Reading the interface of a minibinder against Recombinase NinB

The starting design is a 66-residue, three-helix minibinder that lays its second and third helices against a largely helical patch of the target, Recombinase NinB. Every structure and outcome described here is a computational prediction, and none has been confirmed by experiment.

Target sequence: MPSRVIRAPDDLAALGRLLFALERPFTVEWRKGADRSHAQNRLMWEWAGQFASQMGDRNAGEVQAEWKLTIGVPILRAENDAFRLFYDKALKPLAYPEKLAAMEYVPVTSQMTVPQMRAFMDAIQRQGAEQGVSLTDPEAAR

Starting design: MSREEMKREIRRLIRYLQRKYRDDPEIQEQLRKFEAEANDPEISEEYLEYILAFAKFAEKVVEIKQ

Predicted starting complex, target first:
Amino acid sequence: MPSRVIRAPDDLAALGRLLFALERPFTVEWRKGADRSHAQNRLMWEWAGQFASQMGDRNAGEVQAEWKLTIGVPILRAENDAFRLFYDKALKPLAYPEKLAAMEYVPVTSQMTVPQMRAFMDAIQRQGAEQGVSLTDPEAAR
Amino acid sequence: MSREEMKREIRRLIRYLQRKYRDDPEIQEQLRKFEAEANDPEISEEYLEYILAFAKFAEKVVEIKQ
């Protein structure tokens, strides 16, 4: 689901042009304030690409799968009883490569709360710093 | 998918999962909780989508273990 943060009148104009071009019927939702979880999700995908480019041994999808499994899963297991129950019975016994493959189907980042997503992104940035990978937010200079 | 379509699919998946895990009281309790939450008329669409996504994940897991 695409989303946009409207910070200025030009953002609203761009949204109008997008909506005008969409095939009808469609549904639009809005809420007051910045959508930090969507912005962080876009940044996480941007960082996966940057990490993959600088390391060279994996593509962005593989990097993201590893982050979901090694960082995201522990966060959700600690704080989400339903996730922990099903993960521990079904995925935890699998070998590591099978766990990684399963990350395509596991609702990790899409189901995180805003604080959980922040903790996830902070851990990713820390890992990047530890491995000498430069992670930047291309939208931060705006 | 509309709210009502999501609720119908969640109920279908929960009944399927209840059969597959009939001997697991912890999973039965969690499925009952999800069913009650999905039937709440004030449930947010975001949480309804979460329940649906989790039910589909659980269905996939059952298929893998079969």
């Amino acid at each position: 689901m695409p989303s946009r943060v409207i910070r200025a009148p030009d953002d609203l104009a761009a949204l109008g042009r997008l909506l005008f071009a969409l095939e009808r019927p469609f549904t639009v939702e809005w809420r007051k304030g910045a959508d930090r979880s969507h912005a962080q999700n876009r940044l996480m995908w941007e960082w996966a690409g940057q990490f993959a480019s600088q390391m060279g041994d994996r593509n962005a999808g593989e990097v993201q799968a590893e982050w979901k499994l090694t960082i995201g899963v522990p966060i959700l297991r600690a704080e989400n009883d339903a996730f922990r129950l099903f993960y521990d019975k079904a995925l935890k016994p699998l070998a590591y490569p099978e766990k990684l493959a399963a990350m395509e189907y596991v609702p990790v980042t899409s189901q995180m709360t805003v604080p959980q997503m922040r903790a996830f992104m902070d851990a990713i940035q820390r890992q990047g710093a530890e491995q000498g990978v430069s992670l930047t937010d291309p939208e931060a200079a705006r | 998918m509309s709210r009502e379509e999501m609720k119908r699919e969640i109920r279908r998946l929960i009944r399927y999962l209840q059969r597959k895990y009939r001997d697991d009281p912890e999973i039965q309790e969690q499925l009952r909780k999800f069913e009650a939450e999905a039937n709440d008329p004030e449930i947010s669409e975001e949480y309804l989508e979460y329940i649906l996504a989790f039910a589909k994940f659980a269905e996939k897991v059952v298929e893998i273990k079969q």

Binder helix 3 supplies a hydrophobic face. Its F54 and A58 meet target F86, F57 lies against target L91, V106 and P107, and Y50 hydrogen bonds to target N80. Helix 2 runs past target A82 and L85, while binder D24 and E26 both form salt bridges with target K89. Each round edits the working design, the best binder so far, and is ranked against it.

Round 1 makes E26→K, which ranks higher and becomes the working design. This helix 2 position keeps its contact with target L85 but gives up its salt bridge to target K89. Elsewhere, binder K60 reaches target P107 and binder F57 leaves target L91. These contacts do not readily explain why reversing the charge helps.

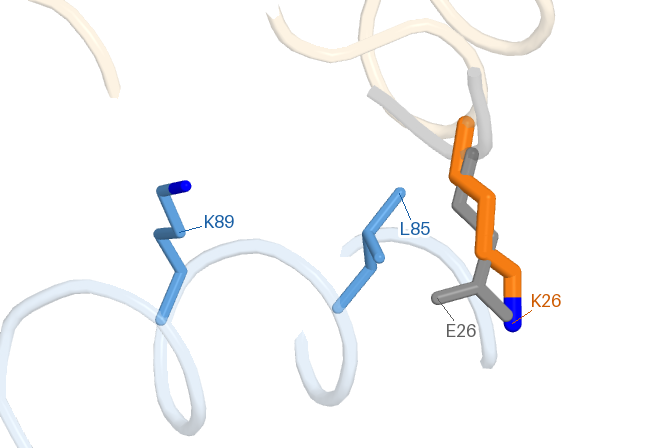
E26→K beside target L85 and K89, with the old side chain gray, the new one orange and target residues blue. Dashes in these pictures mark polar contacts in a single prediction; the description keeps to bonds found in a majority of the models.

Round 2 tries I64→F, and the design ranks far higher, so the edit is kept. On helix 3, isoleucine touched only target A102, whereas phenylalanine spans target A101, A102 and Y105. The broad ring probably covers this nonpolar surface more fully. Binder E63 also comes against target Y105, and binder A53 trades contact with target S110 for a backbone hydrogen bond to Q111.

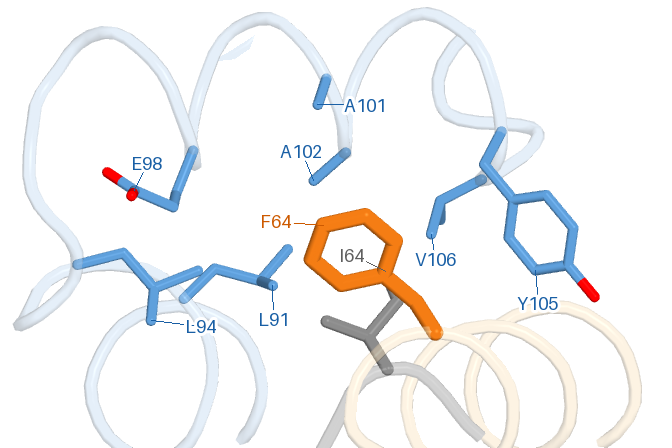
I64→F among target L91, L94, E98, A101, A102, Y105 and V106.

In round 3, E45→Q ranks about level and is not kept. The helix 3 glutamate formed a salt bridge with target K32, while neutral glutamine finds no lasting partner. That charge pair apparently contributes little.

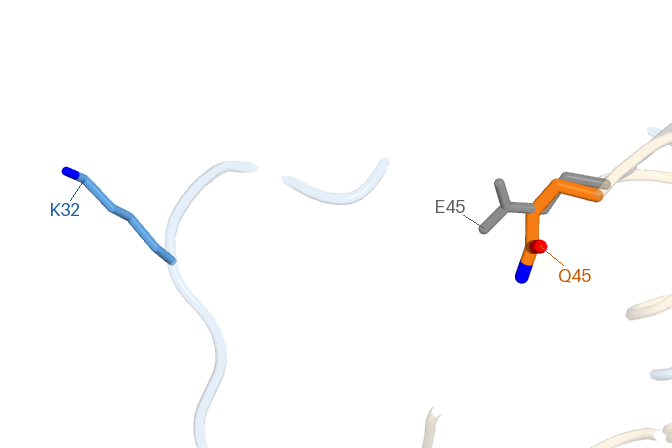
E45→Q with target K32.

Round 4 combines F57→I + F64→W, which ranks far lower and is dropped. The binder shifts on the target. Position 57 loses target F83, P107 and Q111, keeps V106 and picks up L91 and Y105. Tryptophan at 64 meets target L94 and E98 in place of A101, A102 and Y105. Both new side chains are hydrophobic, which suggests a problem of shape, but either edit could be responsible.

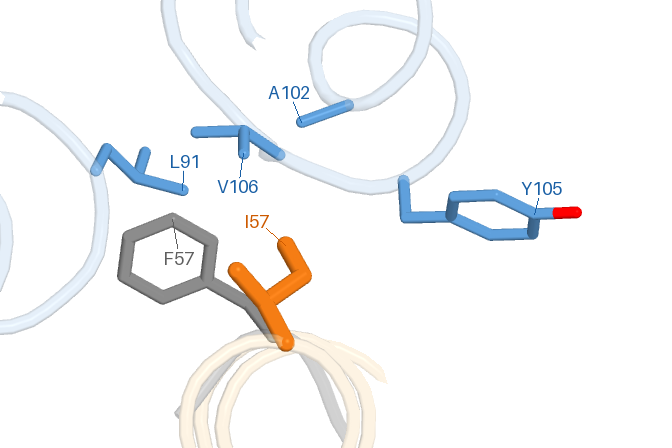
F57→I with target L91, A102, Y105 and V106, the old binder overlaid on the new pose.

Round 5 brings I10→A, and the ranking hardly moves, so I10 stays. Neither side chain at this helix 1 position holds a contact with the target, which fits the neutral result.

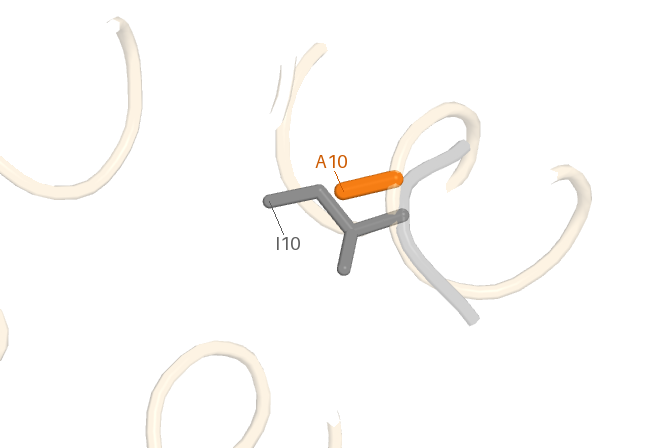
I10→A, with no target residue near enough to draw.

In round 6, Q30→L + K60→A ranks higher, and both edits join the working design. On helix 2, leucine meets the same target A82 and L85 as glutamine did, and may suit these nonpolar partners better. On helix 3, alanine keeps lysine's contacts with target Y105 and V106, loses P107 and removes a charge beside a hydrophobic surface. Among other adjustments, binder F57 gains target F86. The benefit cannot be assigned to either edit alone.

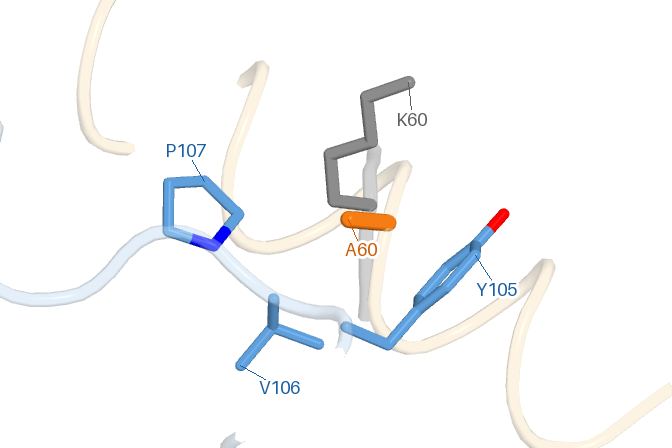
K60→A beside target Y105, V106 and P107.

Round 7 pairs K56→I + A60→V, ranks far lower and is discarded. Position 56 only grazes target P107 with either side chain. Valine at 60 adds target P107 to Y105 and V106, but binder E63 loses a hydrogen bond to target Y105 and binder A53 parts from target Q111. Two beta-branched residues may crowd the interface or sit poorly in helix 3, though their effects are not separated.

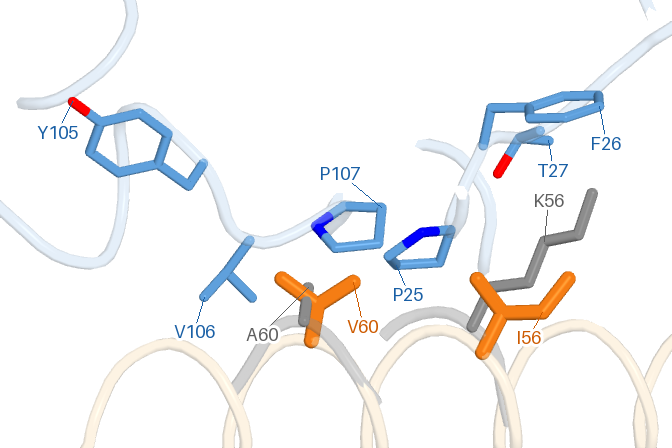
K56→I + A60→V with target P25, F26, T27, Y105, V106 and P107.

With L30→M + F57→L, round 8 ranks far lower, and the working design stands. Methionine retains target A82 and L85. Leucine at 57 keeps most of the ring's partners but no longer reaches target L91, and other contacts fall away, including binder I27 with target F86 and binder A60 with target V106. Looser packing is a plausible cause, but this pair alone cannot show which edit matters.

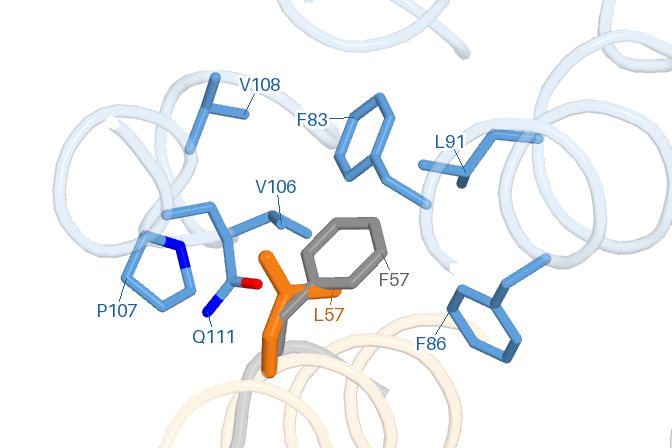
F57→L among target F83, F86, L91, V106, P107, V108 and Q111.

Round 9 tests A58→V, which ranks about the same and is not adopted. Both residues rest against target F86, so this helix 3 site seems to tolerate a little more bulk without profiting from it.

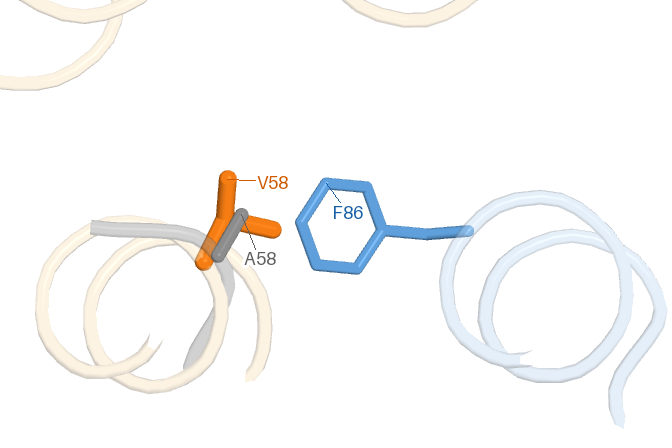
A58→V beside target F86.

In round 10, A53→H leaves the ranking essentially unchanged, and alanine remains. Histidine touches target S110 where alanine touched the neighboring Q111, apparently an even trade between polar partners.

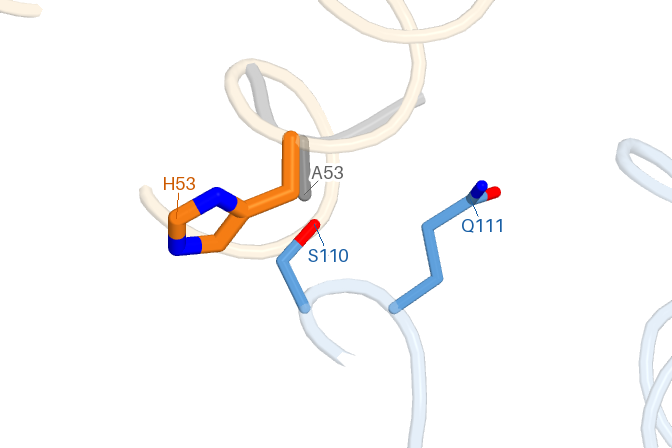
A53→H with target S110 and Q111.

Round 11 makes I27→M, which ranks far lower and is set aside. From helix 2, isoleucine lies against both target F86 and K89, while methionine holds only F86. The branched, less flexible side chain probably fits better between the aromatic ring and the lysine's hydrocarbon stem.

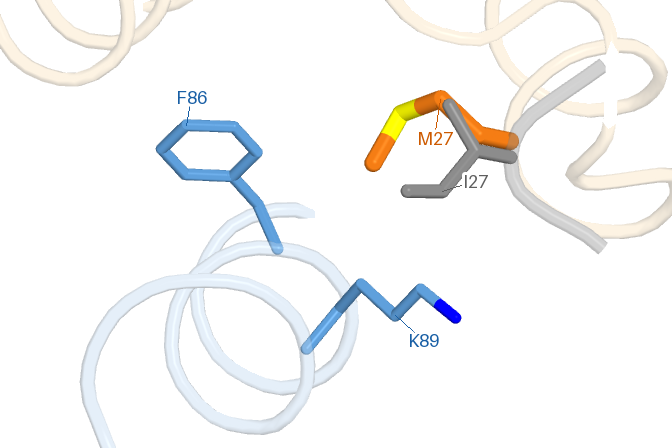
I27→M beside target F86 and K89.

Round 12 takes F57→L alone, and it ranks far lower, so F57 stays. Phenylalanine contacts target F83, F86, L91, V106, P107 and Q111, but with leucine the binder cannot be placed reliably, leaving no new contacts to interpret. The pocket seems to need the larger, flat ring. This edit could account for the drop in round 8, although L30→M by itself remains untested.

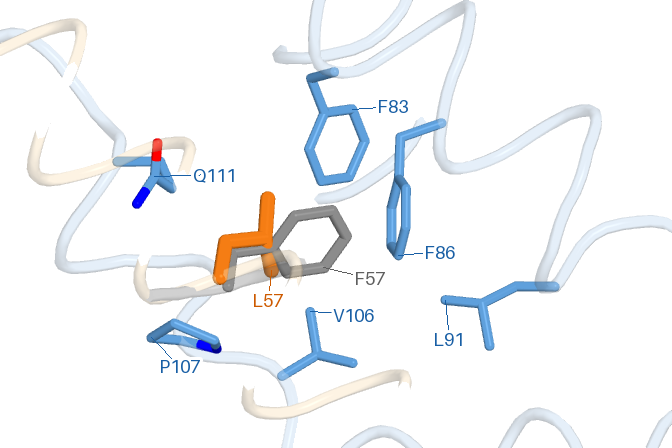
F57→L with target F83, F86, L91, V106, P107 and Q111.

In round 13, D24→L + I27→V ranks far lower, and neither edit is kept. Leucine in the loop cannot form aspartate's salt bridge and merely brushes target K89. The shorter valine keeps target F86 but also loses K89. Releasing that lysine from both sides may explain the fall, with each edit's share unknown.

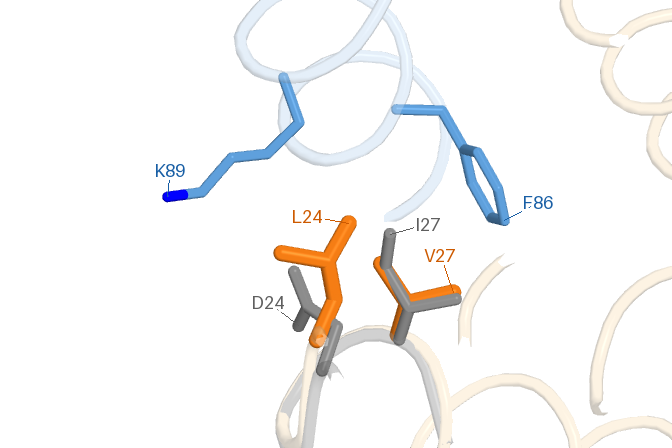
D24→L + I27→V with target F86 and K89, the old binder overlaid on the new pose.

Round 14 tries Y50→W, which ranks lower and is dropped. The helix 3 tyrosine leans on target N80 and hydrogen bonds to it, whereas tryptophan only skims target N80, A82 and Q111. Binder F57 also loses target L91, and binder E63 its bond to target Y105. The bulkier ring, lacking a hydroxyl, seems less suited to this polar edge.

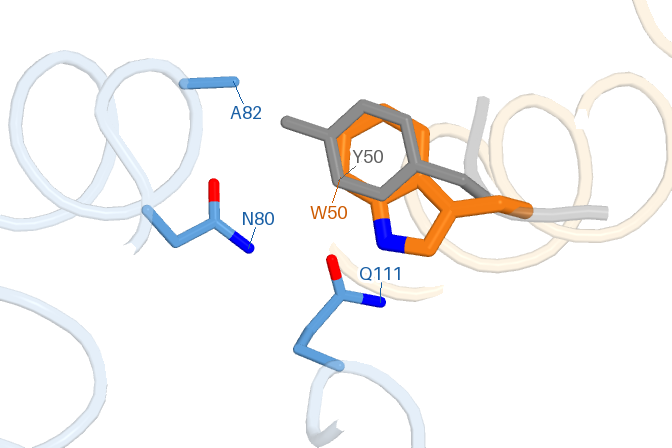
Y50→W near target N80, A82 and Q111.

Round 15 introduces E46→D, with little change in rank, and the working design keeps E46. Neither acid at this helix 3 position engages the target consistently. Binder Y50 loses some packing against target N80, at no evident cost.

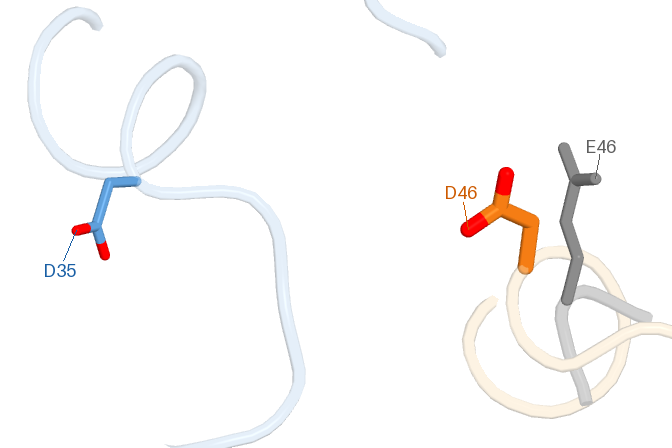
E46→D with target D35.

In round 16, E49→D + F57→I ranks far lower and is not carried forward. The variant has no dependable placement on the target. Binder E49 had no lasting target contact while F57 filled a hydrophobic pocket, so losing the ring is the likelier cause, though the pair does not prove it.

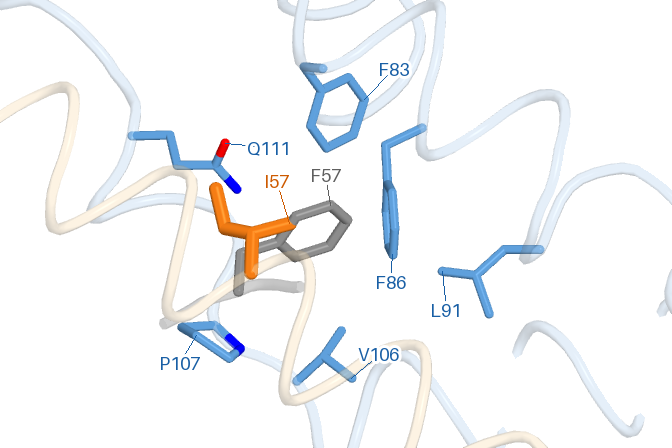
F57→I with target F83, F86, L91, V106, P107 and Q111, the variant overlaid on the earlier design's pose.

The best design overall is the one from round 6, carrying E26→K + Q30→L + K60→A + I64→F. It ranks far higher than the start, and its interface is predicted with confidence.

Final design: MSREEMKREIRRLIRYLQRKYRDDPKIQELLRKFEAEANDPEISEEYLEYILAFAKFAEAVVEFKQ

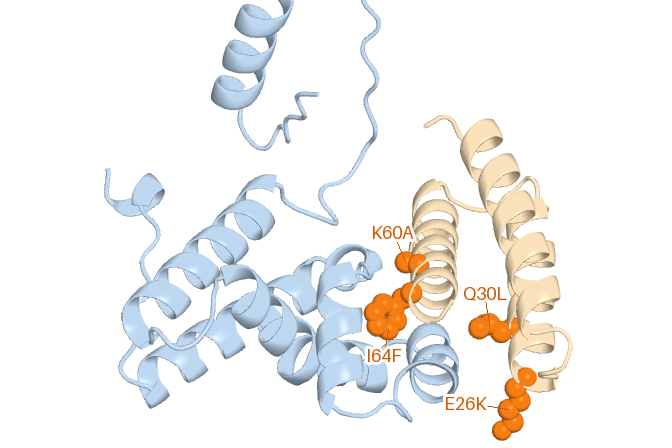
The whole final complex, with the target pale blue, the binder pale orange and side chains that differ from the start as orange spheres.

Against NinB, the predictions favor a closely fitted hydrophobic face built around two phenylalanines on binder helix 3. F57 fills the pocket lined by target F83, F86, L91, V106 and P107, and F64 covers target A101, A102 and Y105. On helix 2 they favor isoleucine at 27, against target F86 and K89, and lysine over glutamate at 26, for reasons the contacts leave open. A nonpolar leucine at binder position 30 and a small alanine at 60 are favored as a pair. At the rim, binder Y50 is preferred to tryptophan beside target N80, and keeping binder D24 paired with target K89 looks prudent, though it is never edited alone.

The predictions argue against leucine or isoleucine at binder position 57, methionine at 27, and the combinations D24→L + I27→V and K56→I + A60→V. The single edits tried at 10, 45, 46, 53 and 58 make little difference. Hydrophobic character alone appears insufficient on this target, where the higher-ranking designs also match each side chain's size and shape to its site.